Client: The surface my binder covers combines helices, strands and loops, with hydrophobic side chains lying among polar and charged ones. It belongs to a phage tail assembly protein from Rhizobium, possibly a single domain of it.

The target is: MTEVVRLTLSKPVTHNEIAYSDLTFREATVGDFMAGDQFKGEISQNVAVLSAISDVPIPAFKKICAADYRRILDATKDILGNA

My starting minibinder, 82 residues long, is: SEEAIERLAREVEARFEFSDRARIIVRQMVDTMVYIVRMEGKLPDRELMERLYRHRLERMPEEDRREILRFMEELYEALEAQ

This is the structural model for those sequences.
């Protein structure tokens, strides 16, 4: 069973004329964490993993406000383990 | 360089006729490559790009996925020839 986490941004972001508002995060695999290992810094690593398990590319993900980012971390901690 | 990635991506992309859905993914991948060069100072290898986009590619129709992967192969070949 694949669990998904859905979260609606309080402040949608736009990248390449695509608006991101209702996000879906899928269950992460070790391969997703390995994508994060390519980056330096905890935030960059987390964003890479979250981007890999969602439809939000990294450049768009960086536009998400800090408050929404914290909401994402809280909502996804079970599917990312104790991240 | 960032400019080389954008230029070569445009030239390679002209050889494909992507569906609207596939075109969105291709643009995302190119934008991600540019971002990584800007922030990390080096071109992401193809394995990293495939890891970052694995879930999105697995959910694509097979035809679209095959075309996107071929695009990436040609783009990396063009970049290596620089």
């Amino acid at each position: 069973m694949t669990e998904v986490v859905r979260l609606t941004l309080s402040k949608p972001v736009t990248h390449n004329e695509i608006a991101y508002s209702d996000l879906t995060f899928r269950e992460a695999t070790v391969g997703d964490f390995m994508a994060g290992d390519q980056f330096k810094g905890e935030i960059s690593q987390n964003v890479a993993v979250l981007s890999a398990i969602s439809d939000v590319p990294i450049p768009a993900f960086k536009k998400i406000c800090a408050a929404d980012y914290r909401r994402i971390l809280d909502a996804t901690k079970d599917i990312l383990g104790n991240a | 360089s960032e400019e080389a990635i954008e230029r070569l991506a445009r030239e390679v992309e002209a050889r494909f006729e992507f569906s609207d859905r596939a075109r969105i993914i291709v643009r995302q991948m190119v934008d991600t490559m540019v971002y990584i060069v800007r922030m990390e100072g080096k071109l992401p290898d193809r394995e990293l790009m495939e890891r970052l986009y694995r879930h999105r590619l697995e959910r694509m129709p097979e035809e679209d996925r095959r075309e996107i992967l071929r695009f990436m192969e040609e783009l990396y070949e063009a970049l290596e020839a620089q």

Consultant: It meets that surface with its second and third helices. The structures and binding outcomes here are all computational estimates, with no measurement behind them. Each round is compared with the baseline, the best design up to that point, and replacements are always in the binder.

Client: Round 1 is L48T/R59Q, both in helix 3. L48 rests against target A35 and Q38, while R59 forms a salt bridge with target D55 beside the like-charged R26.

Consultant: Predicted affinity falls. Threonine hydrogen-bonds to target Q38 but gives up A35, and glutamine only grazes target R26 and D55. Lost packing, the lost salt bridge or both could be responsible.

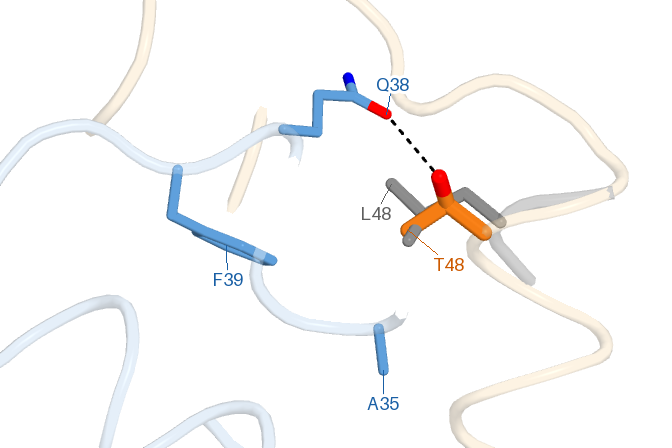
L48T beside target A35, Q38 and F39, with the old side chain gray, the new one orange and target residues blue. Each close-up shows one of several predicted models, with close polar atoms joined by dashes; a bond that most other predictions lack is treated as absent in the text.

Client: What about I24Q/L48Q? I24, in helix 2, touches target I18, and L48 lies on target A35 and Q38.

Consultant: That is a predicted loss. The glutamines keep contact with target I18 and Q38, but the A35 contact goes, and binder Q28 loses target Y20 and P57. Polar amides may be poor substitutes for hydrophobic side chains at either position.

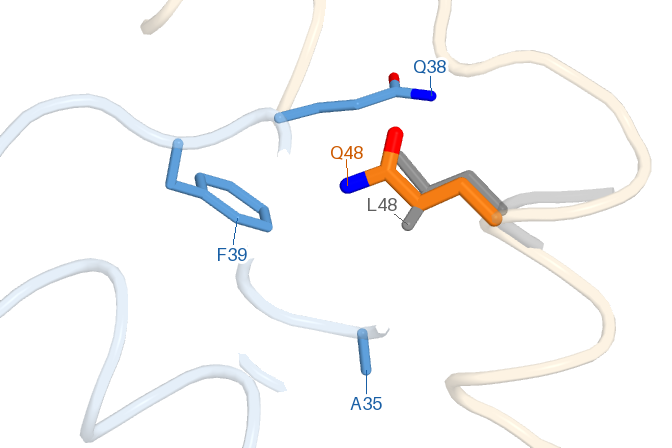
L48Q with target A35, Q38 and F39.

Client: Round 3 is Q28E/L48I. Besides that same leucine, it replaces Q28 in helix 2, which hydrogen-bonds to target Y20 and leans on P57.

Consultant: The predicted loss is large. No reliable binding arrangement emerges, so there are no new contacts to interpret, and the added charge cannot be separated from isoleucine's different branching.

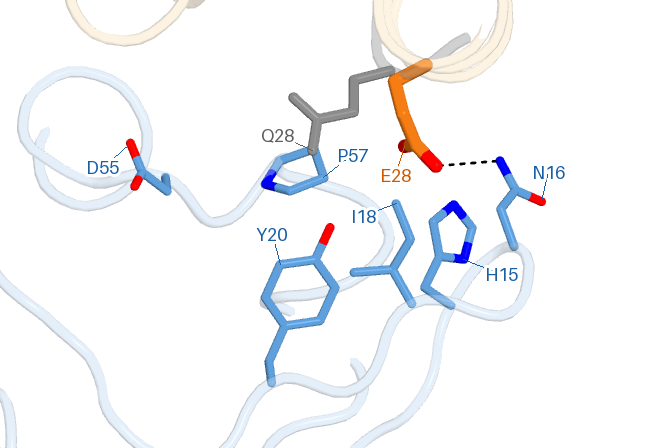
Q28E and nearby target residues, including Y20, D55 and P57.

Client: And E3A/R51Q? E3, in helix 1, has no lasting contact with the target. R51, in helix 3, lies against target M34 and A35.

Consultant: Predicted affinity rises, and both replacements enter the baseline. Binder Q51 sits against target G31 and A35, hydrogen-bonding to the G31 backbone and to D32, although binder L52 slips off A35. The shorter polar side chain plausibly fits this target helix better, but E3A may also contribute.

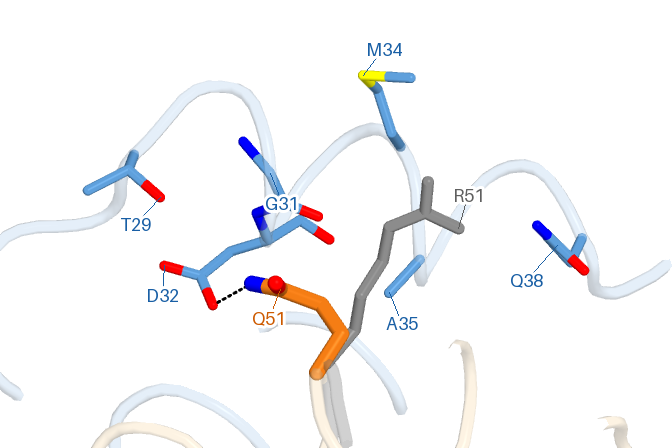
R51Q among target residues including G31, D32, M34 and A35.

Client: Round 5 is Q28E/E62D. Q28 contacts target Y20 and P57, while E62, in helix 4, has no regular partner on the target.

Consultant: The pair is expected to hurt. Glutamate keeps the bond to target Y20 but leaves P57, and binder H55 trades its bond to target D32 for contact with R26. A negative charge near target D55 might be unwelcome, which would fit both rounds containing Q28E.

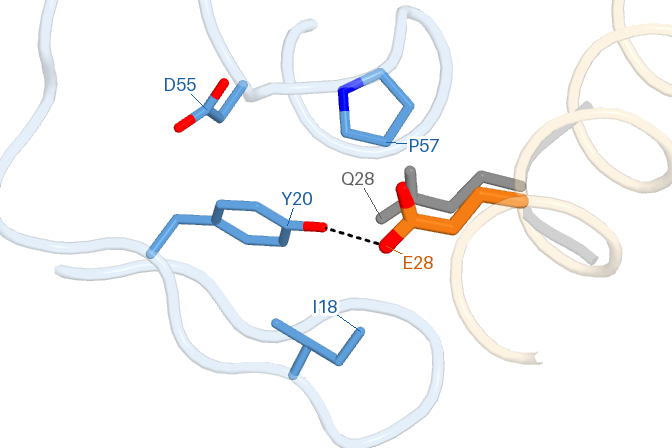
Q28E with target I18, Y20, D55 and P57.

Client: How does Y35V fare alone? This helix 2 tyrosine covers target I58, P59 and K62.

Consultant: It brings a predicted gain and is carried forward. Valine retains target P59 and K62. Binder T32 now meets target I58, binder M39 meets target F39, and binder E40 bonds to the backbone of target K40. The smaller side chain seems to let helix 2 settle closer, outweighing contacts lost by binder L52 and H55.

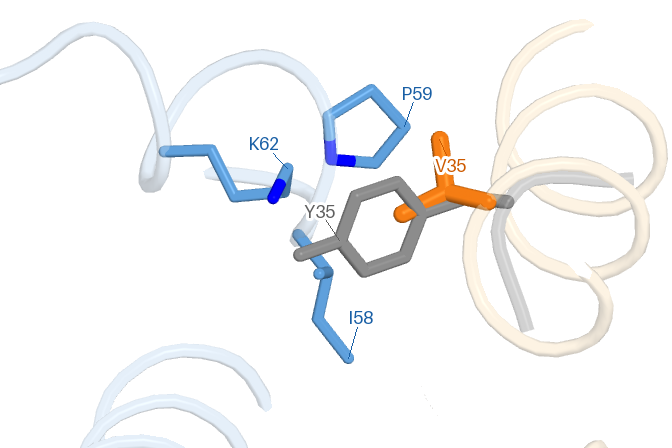
Y35V beside target I58, P59 and K62.

Client: Next is I36W/H55D. I36, in helix 2, touches target F39. H55, in helix 3, now lies against target R26 and hydrogen-bonds to it.

Consultant: Predicted affinity falls sharply. Tryptophan reaches target Q38 and F39, and aspartate forms a salt bridge with target R26. However, binder L48 loses target A35 and F39, and binder Q51 also loses A35. The bulky ring may be displacing its neighbors, though the aspartate could share the blame.

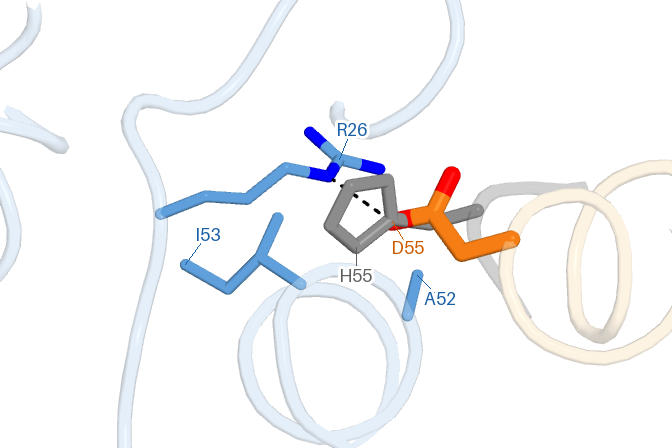
H55D with target R26, A52 and I53.

Client: Round 8 is E40Q/K42F. E40, in helix 2, touches target F39 and bonds to the K40 backbone. K42, in the binder's following loop, makes no persistent contact.

Consultant: The predicted effect is positive, so both join the baseline. Binder Q40 keeps those contacts and adds a hydrogen bond to target S44, while binder F42 settles on target Q38. Elsewhere, binder I24 regains target I18 and binder M39 leaves target F39. The extra bond, the aromatic packing or both may explain the gain.

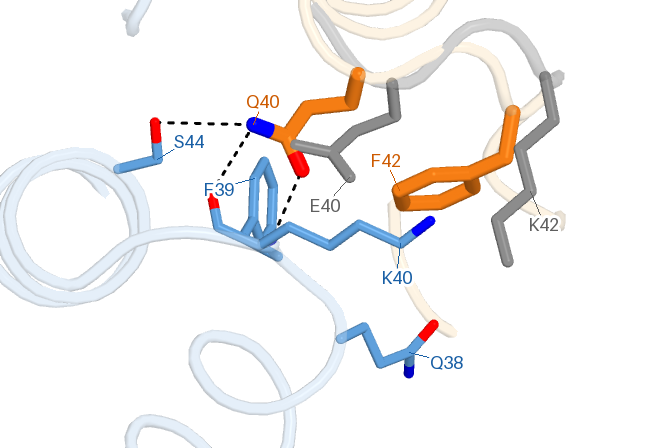
E40Q/K42F with target Q38, F39, K40 and S44.

Client: What happens with I36T, at the isoleucine resting on target F39?

Consultant: Predicted affinity is essentially unchanged, and the baseline keeps isoleucine. Threonine hardly reaches target F39, but binder L52 now contacts that ring, perhaps compensating.

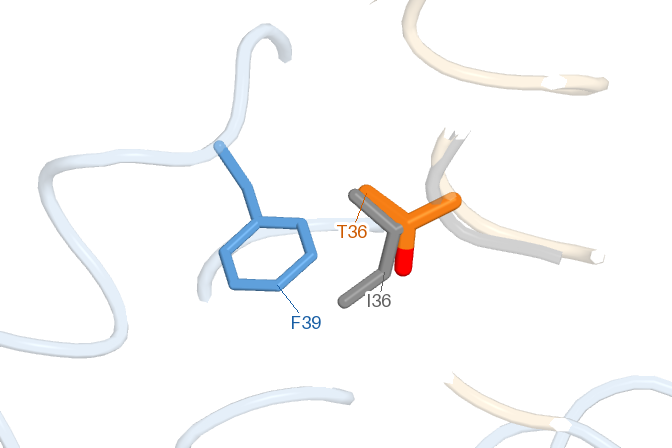
I36T beside target F39.

Client: Round 10 is R27E/L52F. R27, in helix 2, brushes target N16. L52, in helix 3, sits loosely among target A35, F39, A48, S51, A52 and I58.

Consultant: This is expected to hurt. Glutamate still only brushes target N16, while phenylalanine presses on target F39, A48, A52 and I58. Binder T32, L48 and Q51 each lose packing, so the ring may fill this hydrophobic patch at their expense. The charge reversal could matter too.

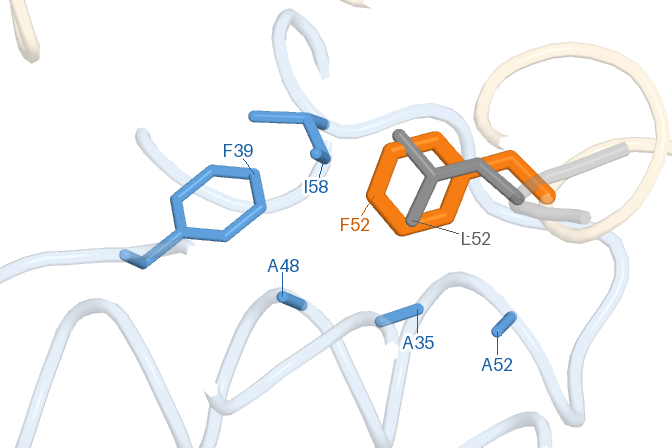
L52F among target A35, F39, A48, A52 and I58.

Client: And R27D/L52E, starting from the same light contacts with target N16 and the hydrophobic patch?

Consultant: A large predicted loss follows, with no dependable placement of the binder. Burying a carboxylate among hydrophobic residues is a likely cost, but that is inferred from chemistry alone, and R27D is not cleared.

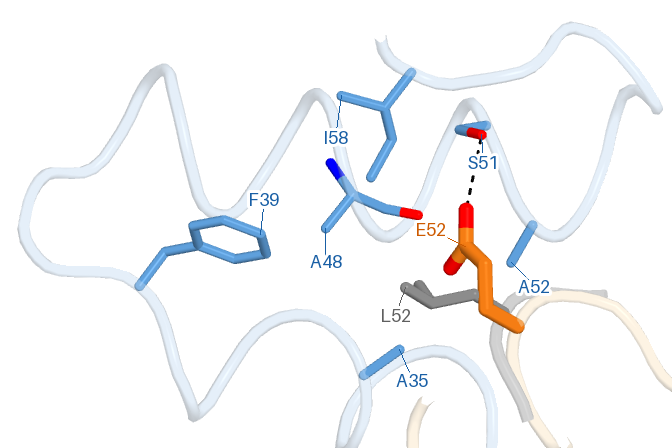
L52E with target residues including F39, A48, A52 and I58.

Client: Round 12 is L48V alone. In this baseline the leucine spans target A35, Q38 and F39.

Consultant: The predicted effect is negative. Valine only skims those residues, while binder F42 loses target Q38 and binder I24 loses target I18. Valine is hydrophobic too, but probably too short to bridge the gap.

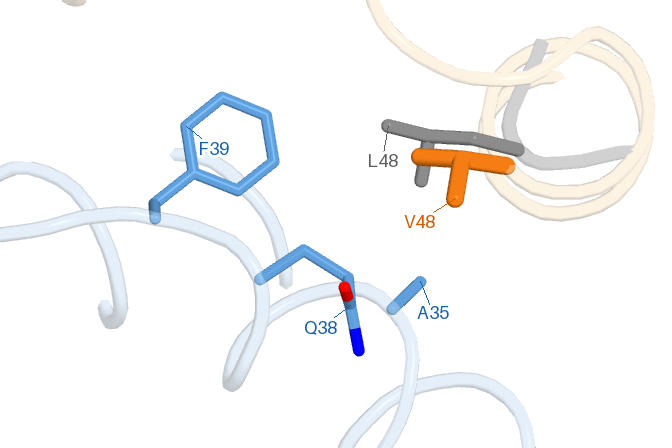
L48V beside target A35, Q38 and F39.

Client: What of I24Y/Y53W? I24 contacts target I18, and Y53, in helix 3, just reaches target P57.

Consultant: Predicted affinity drops steeply. The new tyrosine keeps target I18 and bonds to Y20, and tryptophan lies on target P57. Yet binder Q28 loses P57, and binder D31 loses its packing on target H15 and its bond to N16. The larger rings may disturb a polar network worth more than their new contacts.

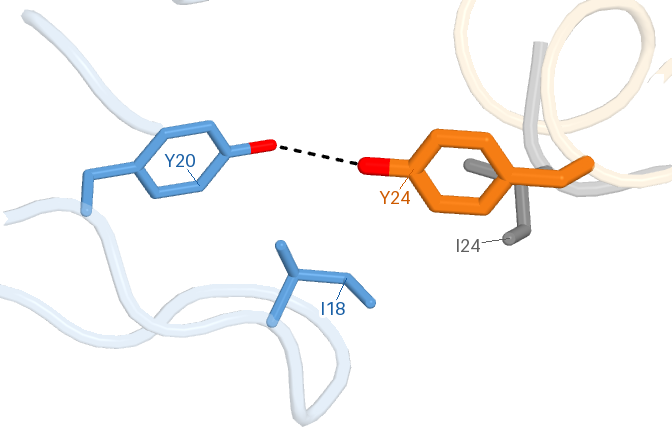
I24Y with target I18 and Y20.

Client: Round 14 is F42H/Q51T. F42 rests on target Q38, and Q51 touches target G31 and A35 while bonding to D32.

Consultant: Together they give a predicted loss. Histidine makes no lasting contact, and threonine keeps only target A35. Binder Q40 also swaps its bonds to target K40 and S44 for one to the Q38 backbone. Either smaller side chain may lack the necessary reach.

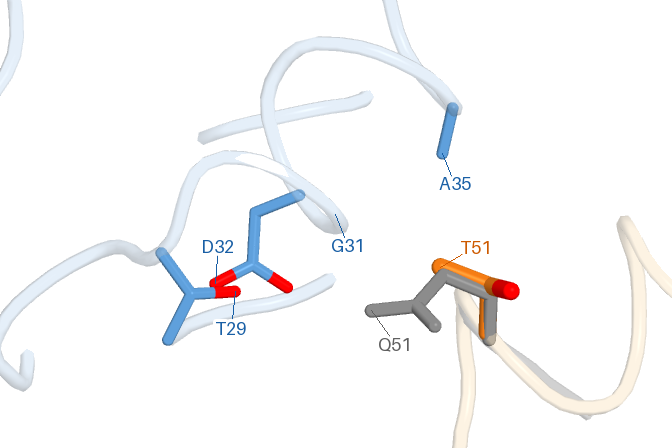
Q51T beside target T29, G31, D32 and A35.

Client: How about L52A? That leucine makes only glancing contacts across the patch around target F39, A52 and I58.

Consultant: It is expected to hurt badly. Alanine merely grazes target S51 and A52, binder L48 loses target A35 and F39, and binder Q51 loses A35 too. This lone replacement suggests that leucine fills space and supports its neighbors, however light its own contacts look.

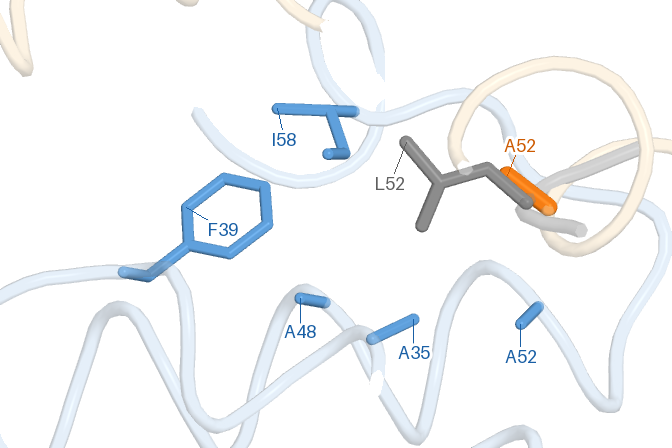
L52A among target A35, F39, A48, A52 and I58.

Client: Round 16 is R54E/R56K, in helix 3. R54 forms a salt bridge with target D32. R56 bonds to the backbone of target S51 and lies against D55.

Consultant: Predicted affinity holds about level, and the baseline stays. Glutamate has no stable partner, while lysine bonds to the backbones of target S51 and S54 and touches D55 and V56. Either the salt bridge is worth little or the lysine offsets its loss.

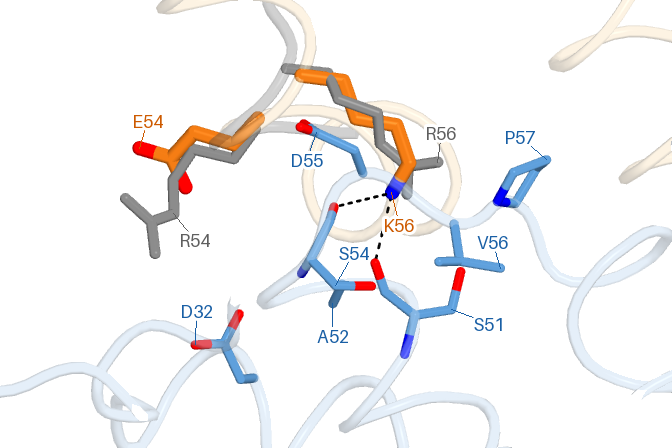
R54E/R56K with target residues including D32, S51, S54, D55 and V56.

Client: And L48F/Y53R? L48 covers target A35, Q38 and F39, and Y53 skims target P57.

Consultant: The predicted effect is strongly negative. Phenylalanine keeps leucine's partners, and arginine only brushes target S51 and S54 through P57. Binder Q51 loses target A35, and binder R56 loses its bond to target S51. Either replacement might push helix 3 out of position.

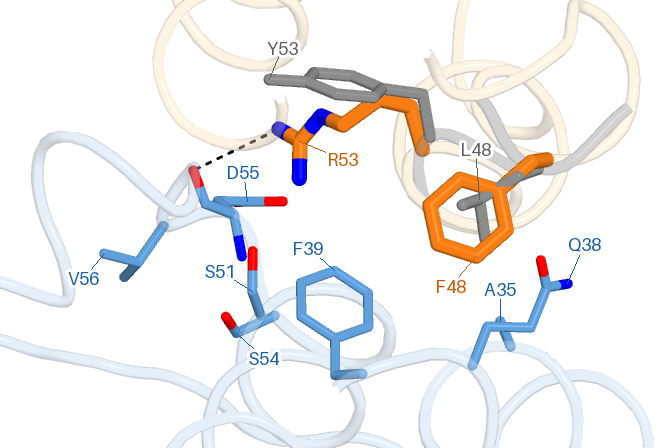
L48F/Y53R with target residues including A35, Q38, F39, S51 and D55.

Client: Round 18 is Q51F/Y53N. Q51 touches target G31 and A35 and bonds to D32, while Y53 has its faint contact with target P57.

Consultant: Here predicted affinity falls. Phenylalanine covers target G31, D32 and A35 but cannot supply the hydrogen bond, and asparagine has no steady partner. Q51T also loses that bond, hinting that it matters, though neither replacement appears alone.

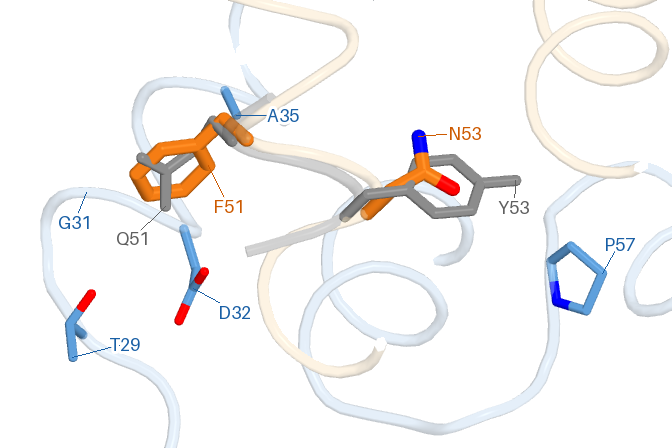
Q51F/Y53N with target T29, G31, D32, A35 and P57.

Client: What does R27M/R59A do? R27 grazes target N16, and R59 pairs with target D55 close to the positive R26.

Consultant: The predicted effect is roughly neutral, so neither is kept. Methionine lies against target N16, and alanine loses touch with the target. Relief from repulsion by target R26, or the methionine contact, may balance the lost salt bridge.

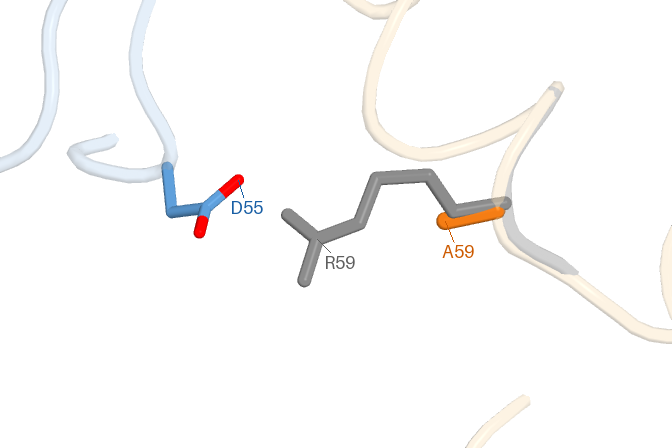
R59A beside target D55.

Client: Which design comes out best overall?

Consultant: The baseline from round 8, carrying E3A/Y35V/E40Q/K42F/R51Q. It shows a large predicted gain over the start, with a confidently modelled interface.

Its sequence is: SEAAIERLAREVEARFEFSDRARIIVRQMVDTMVVIVRMQGFLPDRELMEQLYRHRLERMPEEDRREILRFMEELYEALEAQ

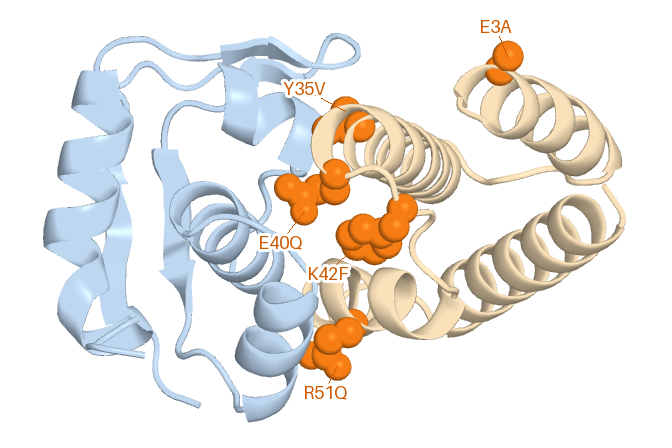
The final complex, with the target pale blue, the binder pale orange and side chains that differ from the start as orange spheres.

Client: So what does this target want from a binder?

Consultant: The predictions favor medium-sized hydrophobic side chains facing target A35, F39 and I58. Leucines at binder positions 48 and 52 have the clearest support, since shortening either alone is expected to hurt. At binder position 35, beside target P59, compact valine is preferred to tyrosine.

Around that core, they favor binder Q51 bonding to target D32, Q40 bonding to target S44 and the K40 backbone, and F42 against target Q38, although that evidence comes from paired replacements. The best design also preserves binder I24 on target I18, Q28 on target Y20 and P57, D31 on target H15 and N16, and R56 on the target S51 backbone. The salt bridges from binder R54 and R59 look more negotiable, and binder position 36 tolerates threonine.

The predictions discourage designs with glutamate at binder position 28 or 52, or with new or larger aromatic rings at 24, 36, 48, 51, 52 or 53, again judging from pairs. They favor side chains that fit without costing their neighbors packing or hydrogen bonds.